Researcher: The target is small ribosomal subunit protein uS8: MVLTAGSVSSPKSHGKRFGELLWEPQRERLKVTHMTMTDPIADMLSRVRNASNAHHDVVSMPTSKLKANIAEILKQEGYIADYSVEGHELSLELKYNNRERSLSGLRRVSKPGLRVYAKSTELPQVLGGLGVAIISTSQGLLTDRQAQEKGVGGEVLAYVW

The starting minibinder is: QFSNEEIIEMLEEKIQQTILELIDYRVKYLTTDDDDKDNKDYYKYKIKEYDDELKFLVKEKKKLEENQ

Backbone model:
């Protein structure tokens, strides 16, 4: 078997000013805002990863139904101690007990610009049983194991381990 | 030459690297067209190879932790 080398010519990248963003600050600010708003899950996971690396006890972010559902999976699977929603704010309580499962890593998989899906038959025990996939399905947000047991596939949002 | 604690840290780092490789190959598998059987089969094989390596590394780390 031969791996396909998918490398193509690099797109040209030209900045108007040396050492700065490629375009006027107003256009670059709009561009960054658009990207941040288009992947709030990636934003959530980055906040959690950064807080975990810094050994903070709590990480907070603006709440949403999807973020709260992700937090519930993280709690059920033992990666965080708890979560709460007060007003418009979601807070996750992190834990660092090495004798229990704790958060070692997170990887955003499916993105608004490049969605990744899996059939139920493609959801075997991920990461050798050391982690979970968070799957968005017709039956809601499920882990890879739950989705496989229910015989449903879906969008692979992230891996957590 | 290395203490058990140092070896455990090396294993932990290798485990993280192995997990990231496993994820990358799973994404390649999932995003490869079903008609491209040669690449699909290759990625499936790599997934198994990294999965086996991960299981081995975790087992070795656990042995050292129990020995301490």

Modeller: All the structures and outcomes here are computed, from predictions assessed at the binding interface, and none is measured.

Researcher: What do the binder edits p.Ile19Phe, p.Asp34Lys, p.Asn39Phe and p.Val58Leu do?

Modeller: Binder Ile19 rests on target Leu127 and Trp161, Asp34 pairs with target Lys119 near Glu122, and Val58 meets target Leu130. Asn39 has no stable partner. The design scores far below the start, with no reliable placement on the target. Crowding at position 19 or charge reversal at 34 could be responsible.

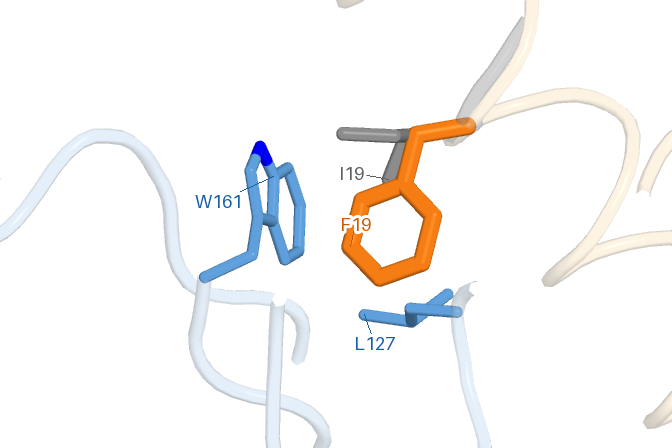
The edit p.Ile19Phe is overlaid on the earlier pose, with the old side chain gray, the new one orange, and target Leu127 and Trp161 blue. Only one of the repeated predictions is pictured each time, with dashes for its possible hydrogen bonds; only those that persist from model to model count as bonds in the text.

Researcher: What about p.Arg26Met, p.Asp34Glu, p.Tyr43Arg and p.Val58Leu?

Modeller: Binder Arg26 lies against target Val126 and Tyr159, Asp34 and Val58 have the contacts just described, and Tyr43 has no lasting one. Computed binding goes down sharply, and the binding arrangement is uncertain, so contacts cannot tell us which edit matters.

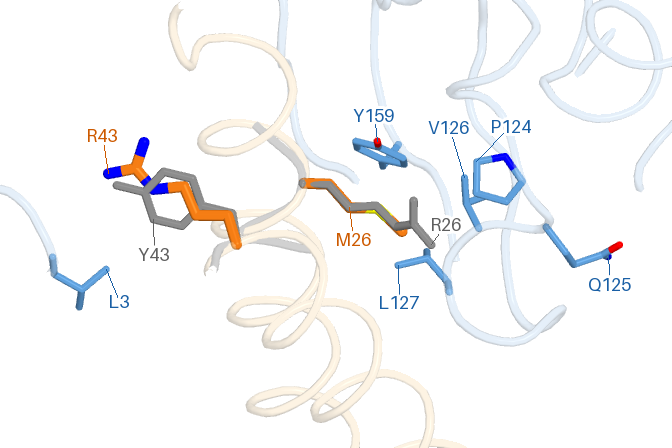
The edits p.Arg26Met and p.Tyr43Arg are overlaid on the earlier pose with target Leu3, Val126 and Tyr159.

Researcher: And p.Arg26Gly with p.Tyr42Arg?

Modeller: Binder Arg26 reaches target Val126 and Tyr159 from the first helix, while Tyr42, in the second, grazes target Leu3. The pair is predicted to be very harmful, and no dependable complex emerges. Glycine removes the side chain and may also destabilize the helix.

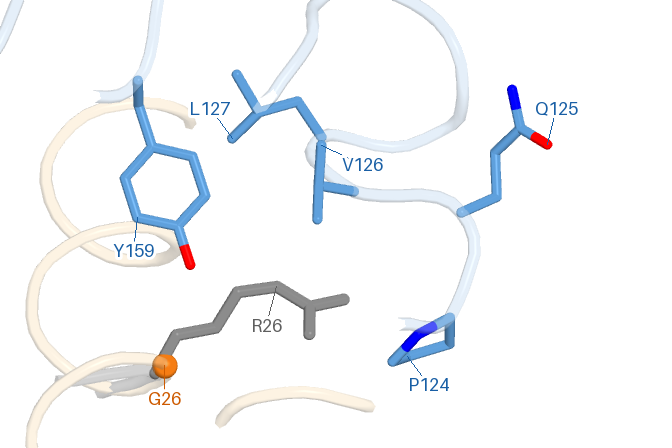
The edit p.Arg26Gly is overlaid on the earlier pose beside target Val126 and Tyr159.

Researcher: How does p.Arg26Tyr with p.Val27Glu fare?

Modeller: This replaces the same arginine and its neighbour, which brushes target Val109. Predicted binding is greatly reduced. The binder shifts: Tyr26 meets target Pro124, Glu27 forms a salt bridge with target Lys111, and Ile19 leaves target Leu127. The new contacts apparently cannot make up for the displaced packing.

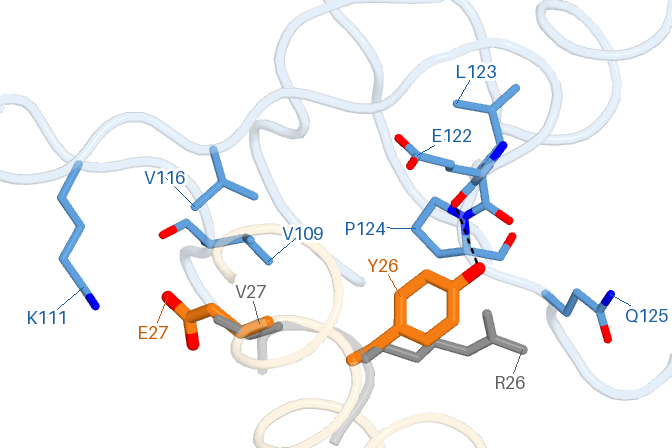
The edits p.Arg26Tyr and p.Val27Glu appear with target Val109, Lys111 and Pro124.

Researcher: What happens with p.Ile23Thr and p.Tyr42Phe?

Modeller: Binder Ile23 nestles among target Arg107, Leu127, Tyr159 and Trp161, while Tyr42 only skims target Leu3. The design scores far below the start, which remains the working design. Its placement is unresolved, but a smaller, polar threonine plausibly suits that largely nonpolar site poorly.

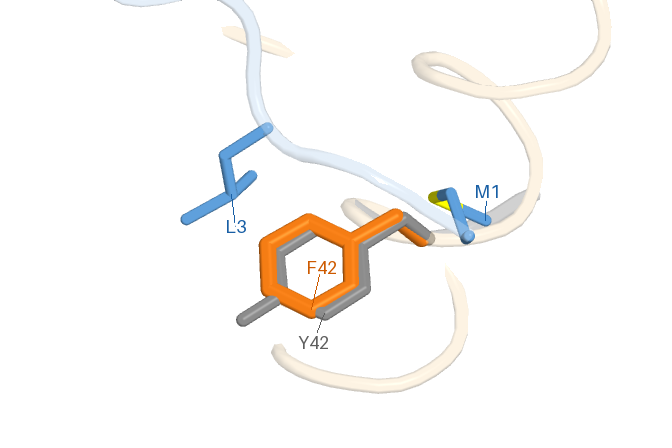
The edit p.Tyr42Phe is overlaid on the earlier pose near target Met1 and Leu3.

Researcher: What about p.Leu20Glu and p.Glu21Ile?

Modeller: In the binder's first helix, Leu20 leans on target Trp161 and Glu21 has no regular partner. Predicted binding is improved, and this becomes the working design. Glu20 still lies against the tryptophan and adds a salt bridge to target Arg107. Glutamate offers both a short nonpolar stem and a charged tip, which probably explains the gain, since Ile21 makes no consistent contact.

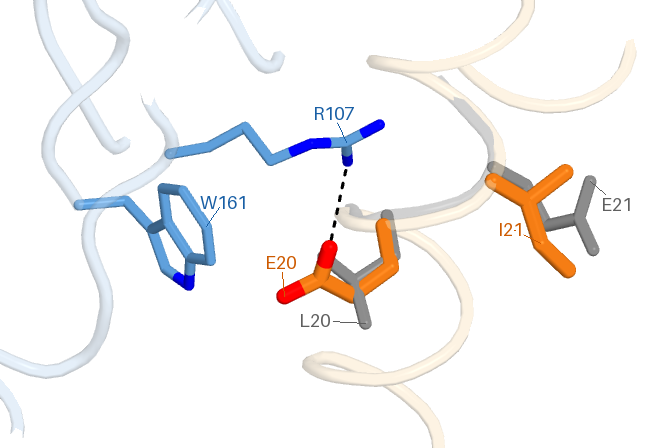
The edits p.Leu20Glu and p.Glu21Ile are shown with target Arg107 and Trp161.

Researcher: And p.Ile19Val, p.Glu20Asp, p.Asp24Glu and p.Tyr29Met?

Modeller: Binder Ile19 spans target Leu127 and Trp161, both acids pair with target Arg107, and Tyr29 lightly touches target Glu122. Computed binding goes down. Val19 loses Leu127, Asp20 keeps its salt bridge but leaves Trp161, and Glu24 disengages. Binder Gln16 also loses its hydrogen bond to Trp161, though Lys40 gains a salt bridge to target Glu122. Side-chain length seems to matter even when charge is preserved.

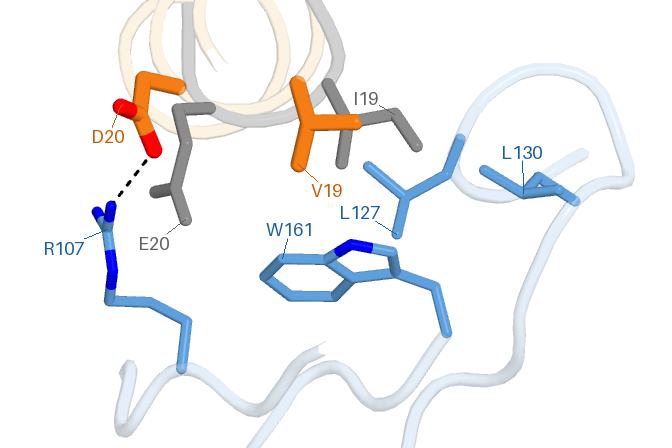
The edits p.Ile19Val and p.Glu20Asp appear with target Arg107, Leu127 and Trp161.

Researcher: What do p.Val27Tyr and p.Thr31Phe do?

Modeller: Binder Val27 grazes target Val109 and Val116, and Thr31 sits against Val116. The pair is predicted to be strongly harmful, leaving no trustworthy placement. Two aromatic rings may be too bulky against these target strands.

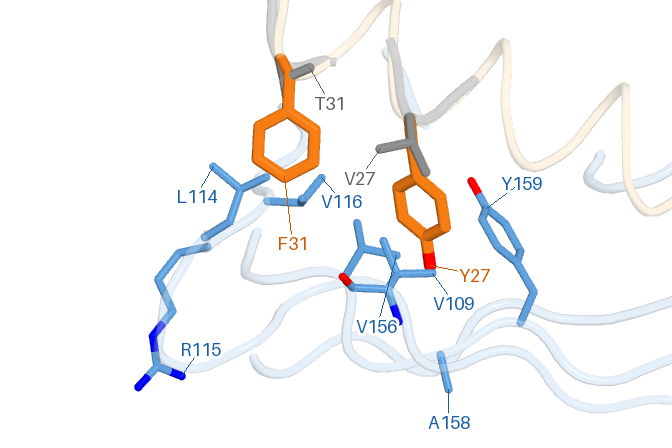
The edits p.Val27Tyr and p.Thr31Phe are overlaid on the earlier pose by target Val109 and Val116.

Researcher: How about p.Ile19Leu with p.Leu22Val?

Modeller: Both binder residues rest on target Leu127, and Ile19 also meets target Trp161. The result scores far below the working design. Leu19 keeps only Trp161, Val22 loses contact, and binder Ile23 comes off Leu127. Binder Lys55 now reaches that leucine and Arg26 meets target Pro124, but these seem poor substitutes for the hydrophobic cluster.

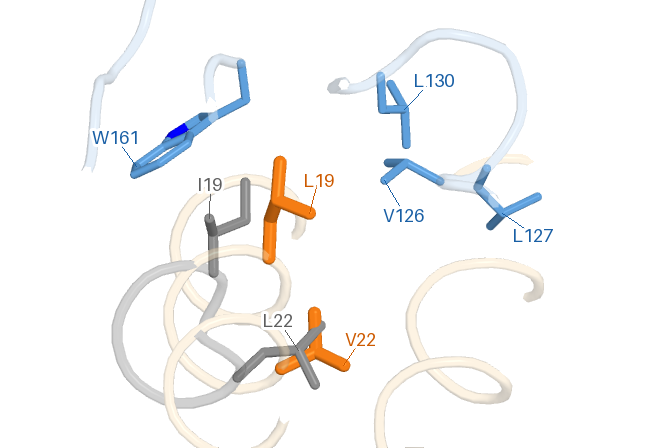
The edits p.Ile19Leu and p.Leu22Val are drawn with target Leu127 and Trp161.

Researcher: What follows from p.Gln16Asn, p.Glu20Gln, p.Ile23Val and p.Asp34Glu?

Modeller: Binder Gln16 hydrogen-bonds to target Trp161, Ile23 fills the site beside it, and Glu20 and Asp34 pair with target Arg107 and Lys119 respectively. Predicted binding is reduced. Asn16 and Val23 keep their partners, and binder Val27 settles on target Val109, but both salt bridges disappear, which is the likeliest cost.

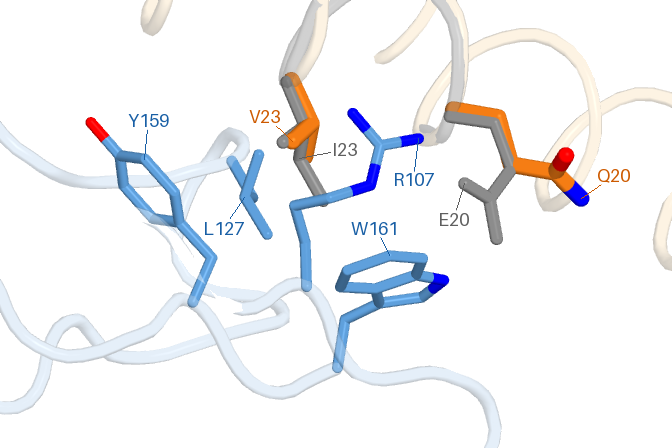
The edits p.Ile23Val and p.Glu20Gln appear with target Arg107, Tyr159 and Trp161, the old binder overlaid on the new pose.

Researcher: And p.Glu5Asp with p.Tyr45Phe?

Modeller: Neither binder residue consistently touches the target. Predicted binding is essentially unchanged, and the edits are not carried forward. The replacements also stay off the interface, which probably explains why they are tolerated.

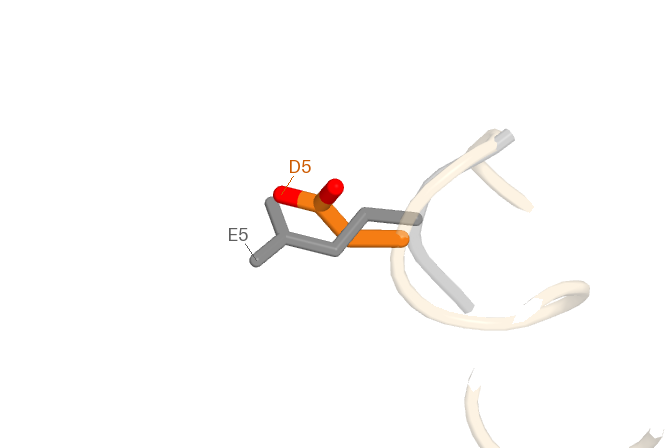
The edit p.Glu5Asp is shown with no target residue close enough to draw.

Researcher: What about p.Gln1Gly, p.Arg26His, p.Asp51Ser and p.Lys55Gln?

Modeller: In the working design, Arg26 only brushes target Pro124, Gln125, Leu127 and Tyr159. Asp51 skims target Gly128, and Gln1 and Lys55 lack stable partners. Computed binding goes up, and all four edits are kept.

His26 lies on target Val126 and hydrogen-bonds to target Tyr159 and the Glu122 backbone. Binder Leu22 gains Val126 and Lys40 pairs with Glu122, although Ile23 loses Leu127. Ser51 and Gln55 touch the target only lightly. Histidine's compact ring, with two hydrogen-bonding nitrogens, may link the target's loop and strand, but its contribution is not isolated.

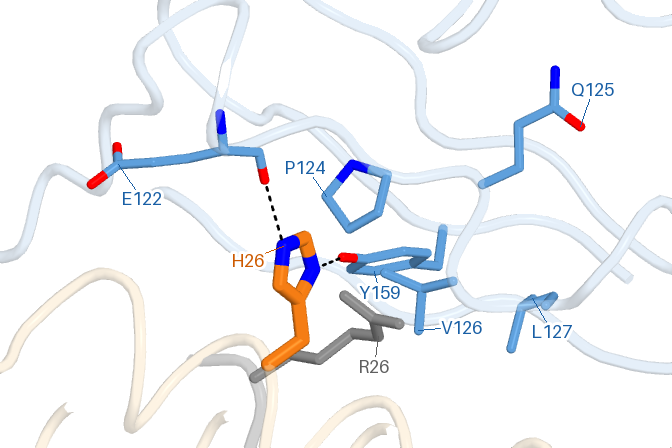
The edit p.Arg26His is shown among target Glu122, Val126 and Tyr159.

Researcher: How do p.Gln17Glu and p.Leu22Ala fare?

Modeller: Binder Gln17 has no lasting contact, while Leu22 covers target Val126 and Leu127. This scores above the working design and replaces it. Glu17 stays free, Ala22 hardly reaches the target, and His26 loses its packing against target Tyr159. However, binder Ile47 now meets target Val126, and Ser51 hydrogen-bonds to that valine's backbone. The smaller alanine may let the second helix approach the loop.

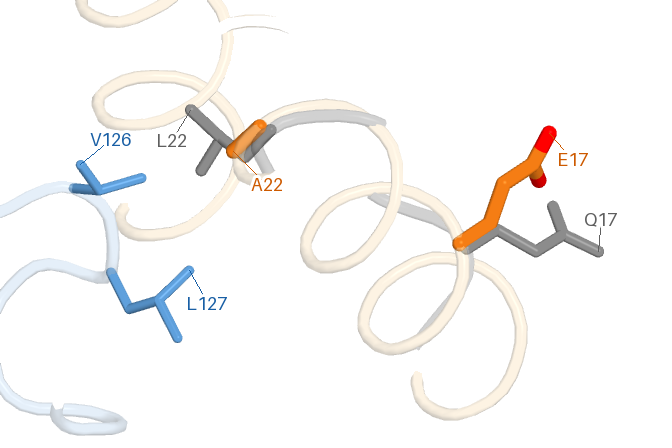
The edits p.Leu22Ala and p.Gln17Glu appear with target Val126 and Leu127.

Researcher: What happens with p.Lys37Tyr and p.Val58Ile?

Modeller: In the binder's second helix, Lys37 has no regular partner and Val58 meets target Leu130. Computed binding goes down steeply. Tyr37 stays unengaged, Ile58 keeps Leu130, and binder His26 adds target Pro124, so the contacts do not explain the drop.

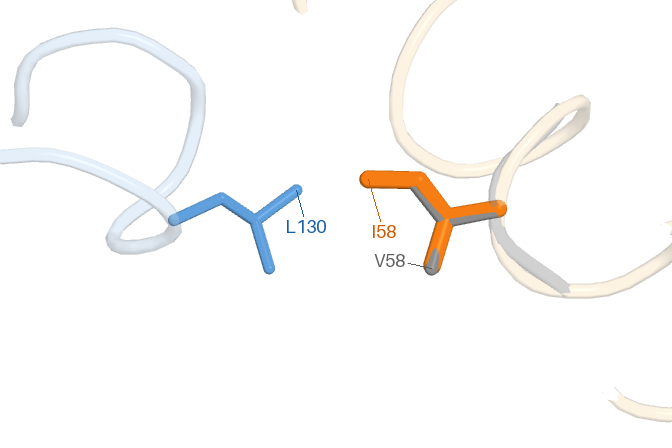
The edit p.Val58Ile appears beside target Leu130, the old binder overlaid on the new pose.

Researcher: And p.Tyr29Asn with p.Ser51Met?

Modeller: Binder Tyr29 rests against target Glu122, and Ser51 bonds to the target's Val126 backbone. Predicted binding is greatly reduced. Asn29 loses contact, and Met51 trades the hydrogen bond for packing against target Val126 and Leu127. Binder His26 regains packing on target Tyr159, but Ile19 and Leu54 both lose Leu127, suggesting that methionine intrudes on their cluster.

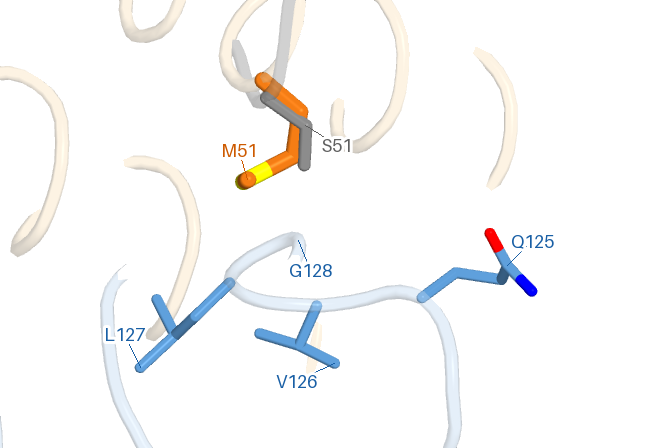
The edit p.Ser51Met appears with target Val126 and Leu127, the old binder overlaid on the new pose.

Researcher: What do p.Ile23Trp and p.Asp24Ser do?

Modeller: In the working design, Ile23 touches target Arg107, Leu127, Tyr159 and Trp161, and Asp24 forms a salt bridge with Arg107. The pair is predicted to be very harmful. Trp23 leaves Arg107 while adding target Val126, Gly131 and Val132, and Ser24 offers the arginine only a hydrogen bond. Other contacts form with target Tyr159 and Leu127, but the lost charge pair or the ring's bulk may outweigh them.

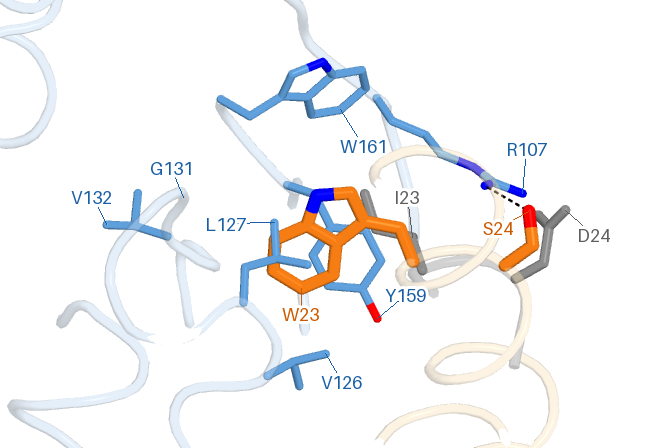
The edits p.Ile23Trp and p.Asp24Ser are drawn with target Arg107, Val132, Tyr159 and Trp161.

Researcher: How about p.Lys40Arg with p.Leu54Ile?

Modeller: Binder Lys40 pairs with target Glu122, and Leu54 lies across target Leu127 and Leu130. This scores below the working design. Arg40 preserves the salt bridge, whereas Ile54 only grazes the target loop. Branching nearer the backbone probably loosens that fit, despite added packing by binder His26 and Gln55.

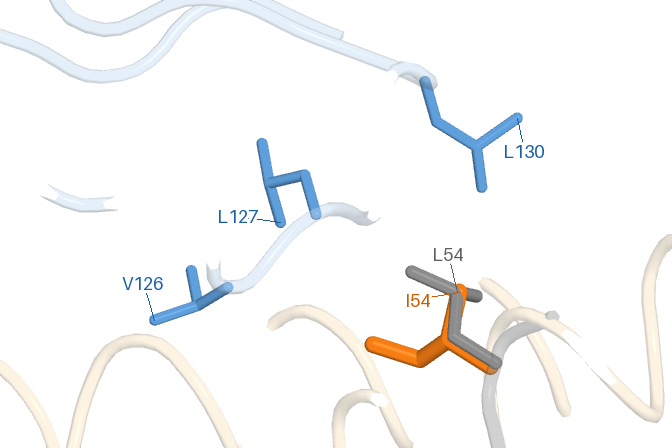
The edit p.Leu54Ile is shown with target Val126, Leu127 and Leu130.

Researcher: Which design comes out best overall?

Modeller: It carries p.Gln1Gly, p.Gln17Glu, p.Leu20Glu, p.Glu21Ile, p.Leu22Ala, p.Arg26His, p.Asp51Ser and p.Lys55Gln. It scores far above the start, and its interface is predicted with confidence.

Its sequence is: GFSNEEIIEMLEEKIQETIEIAIDYHVKYLTTDDDDKDNKDYYKYKIKEYSDELQFLVKEKKKLEENQ

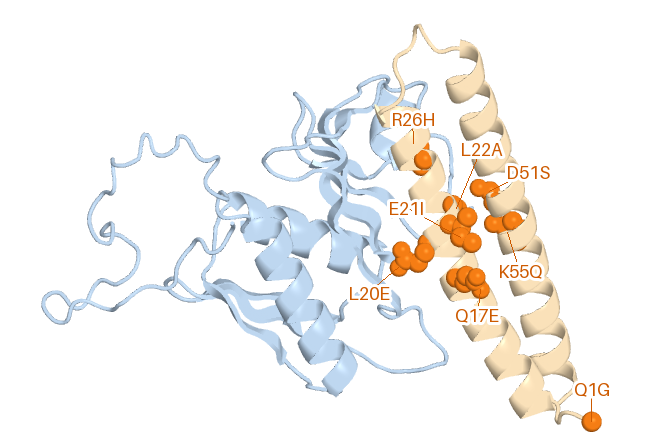
The whole final complex shows the target in pale blue, the binder in pale orange, and side chains that differ from the start as orange spheres.

Researcher: What does this target want from a binder?

Modeller: The predictions favor a closely fitted aliphatic core: binder Ile19 and Ile23 against target Leu127 and Trp161, with Leu54 and Val58 on target Leu130. Around it, they favor binder Glu20 and Asp24 paired with target Arg107, Asp34 with target Lys119, and Lys40 with target Glu122, plus a hydrogen bond from Gln16 to target Trp161.

Along the target loop that holds Val126, they favor compact hydrogen-bonding residues, binder His26 and Ser51, with a small Ala22 and a nonpolar Ile47 nearby. Binder Gln55 bonds to the target's Gly128 backbone, while Tyr29, Leu30 and Thr31 together cover target Val116, Ala118 and Glu122.

Designs score lower when they add bulk at binder positions 19, 23, 27, 31 or 51, remove the acids facing target Arg107, or reshape the side chains at 19, 54 or 58, even conservatively. Because the edits come in groups, each preference is an inference, but preserving the core's shape and its surrounding charge pairs appears to matter more to predicted binding than adding contacts.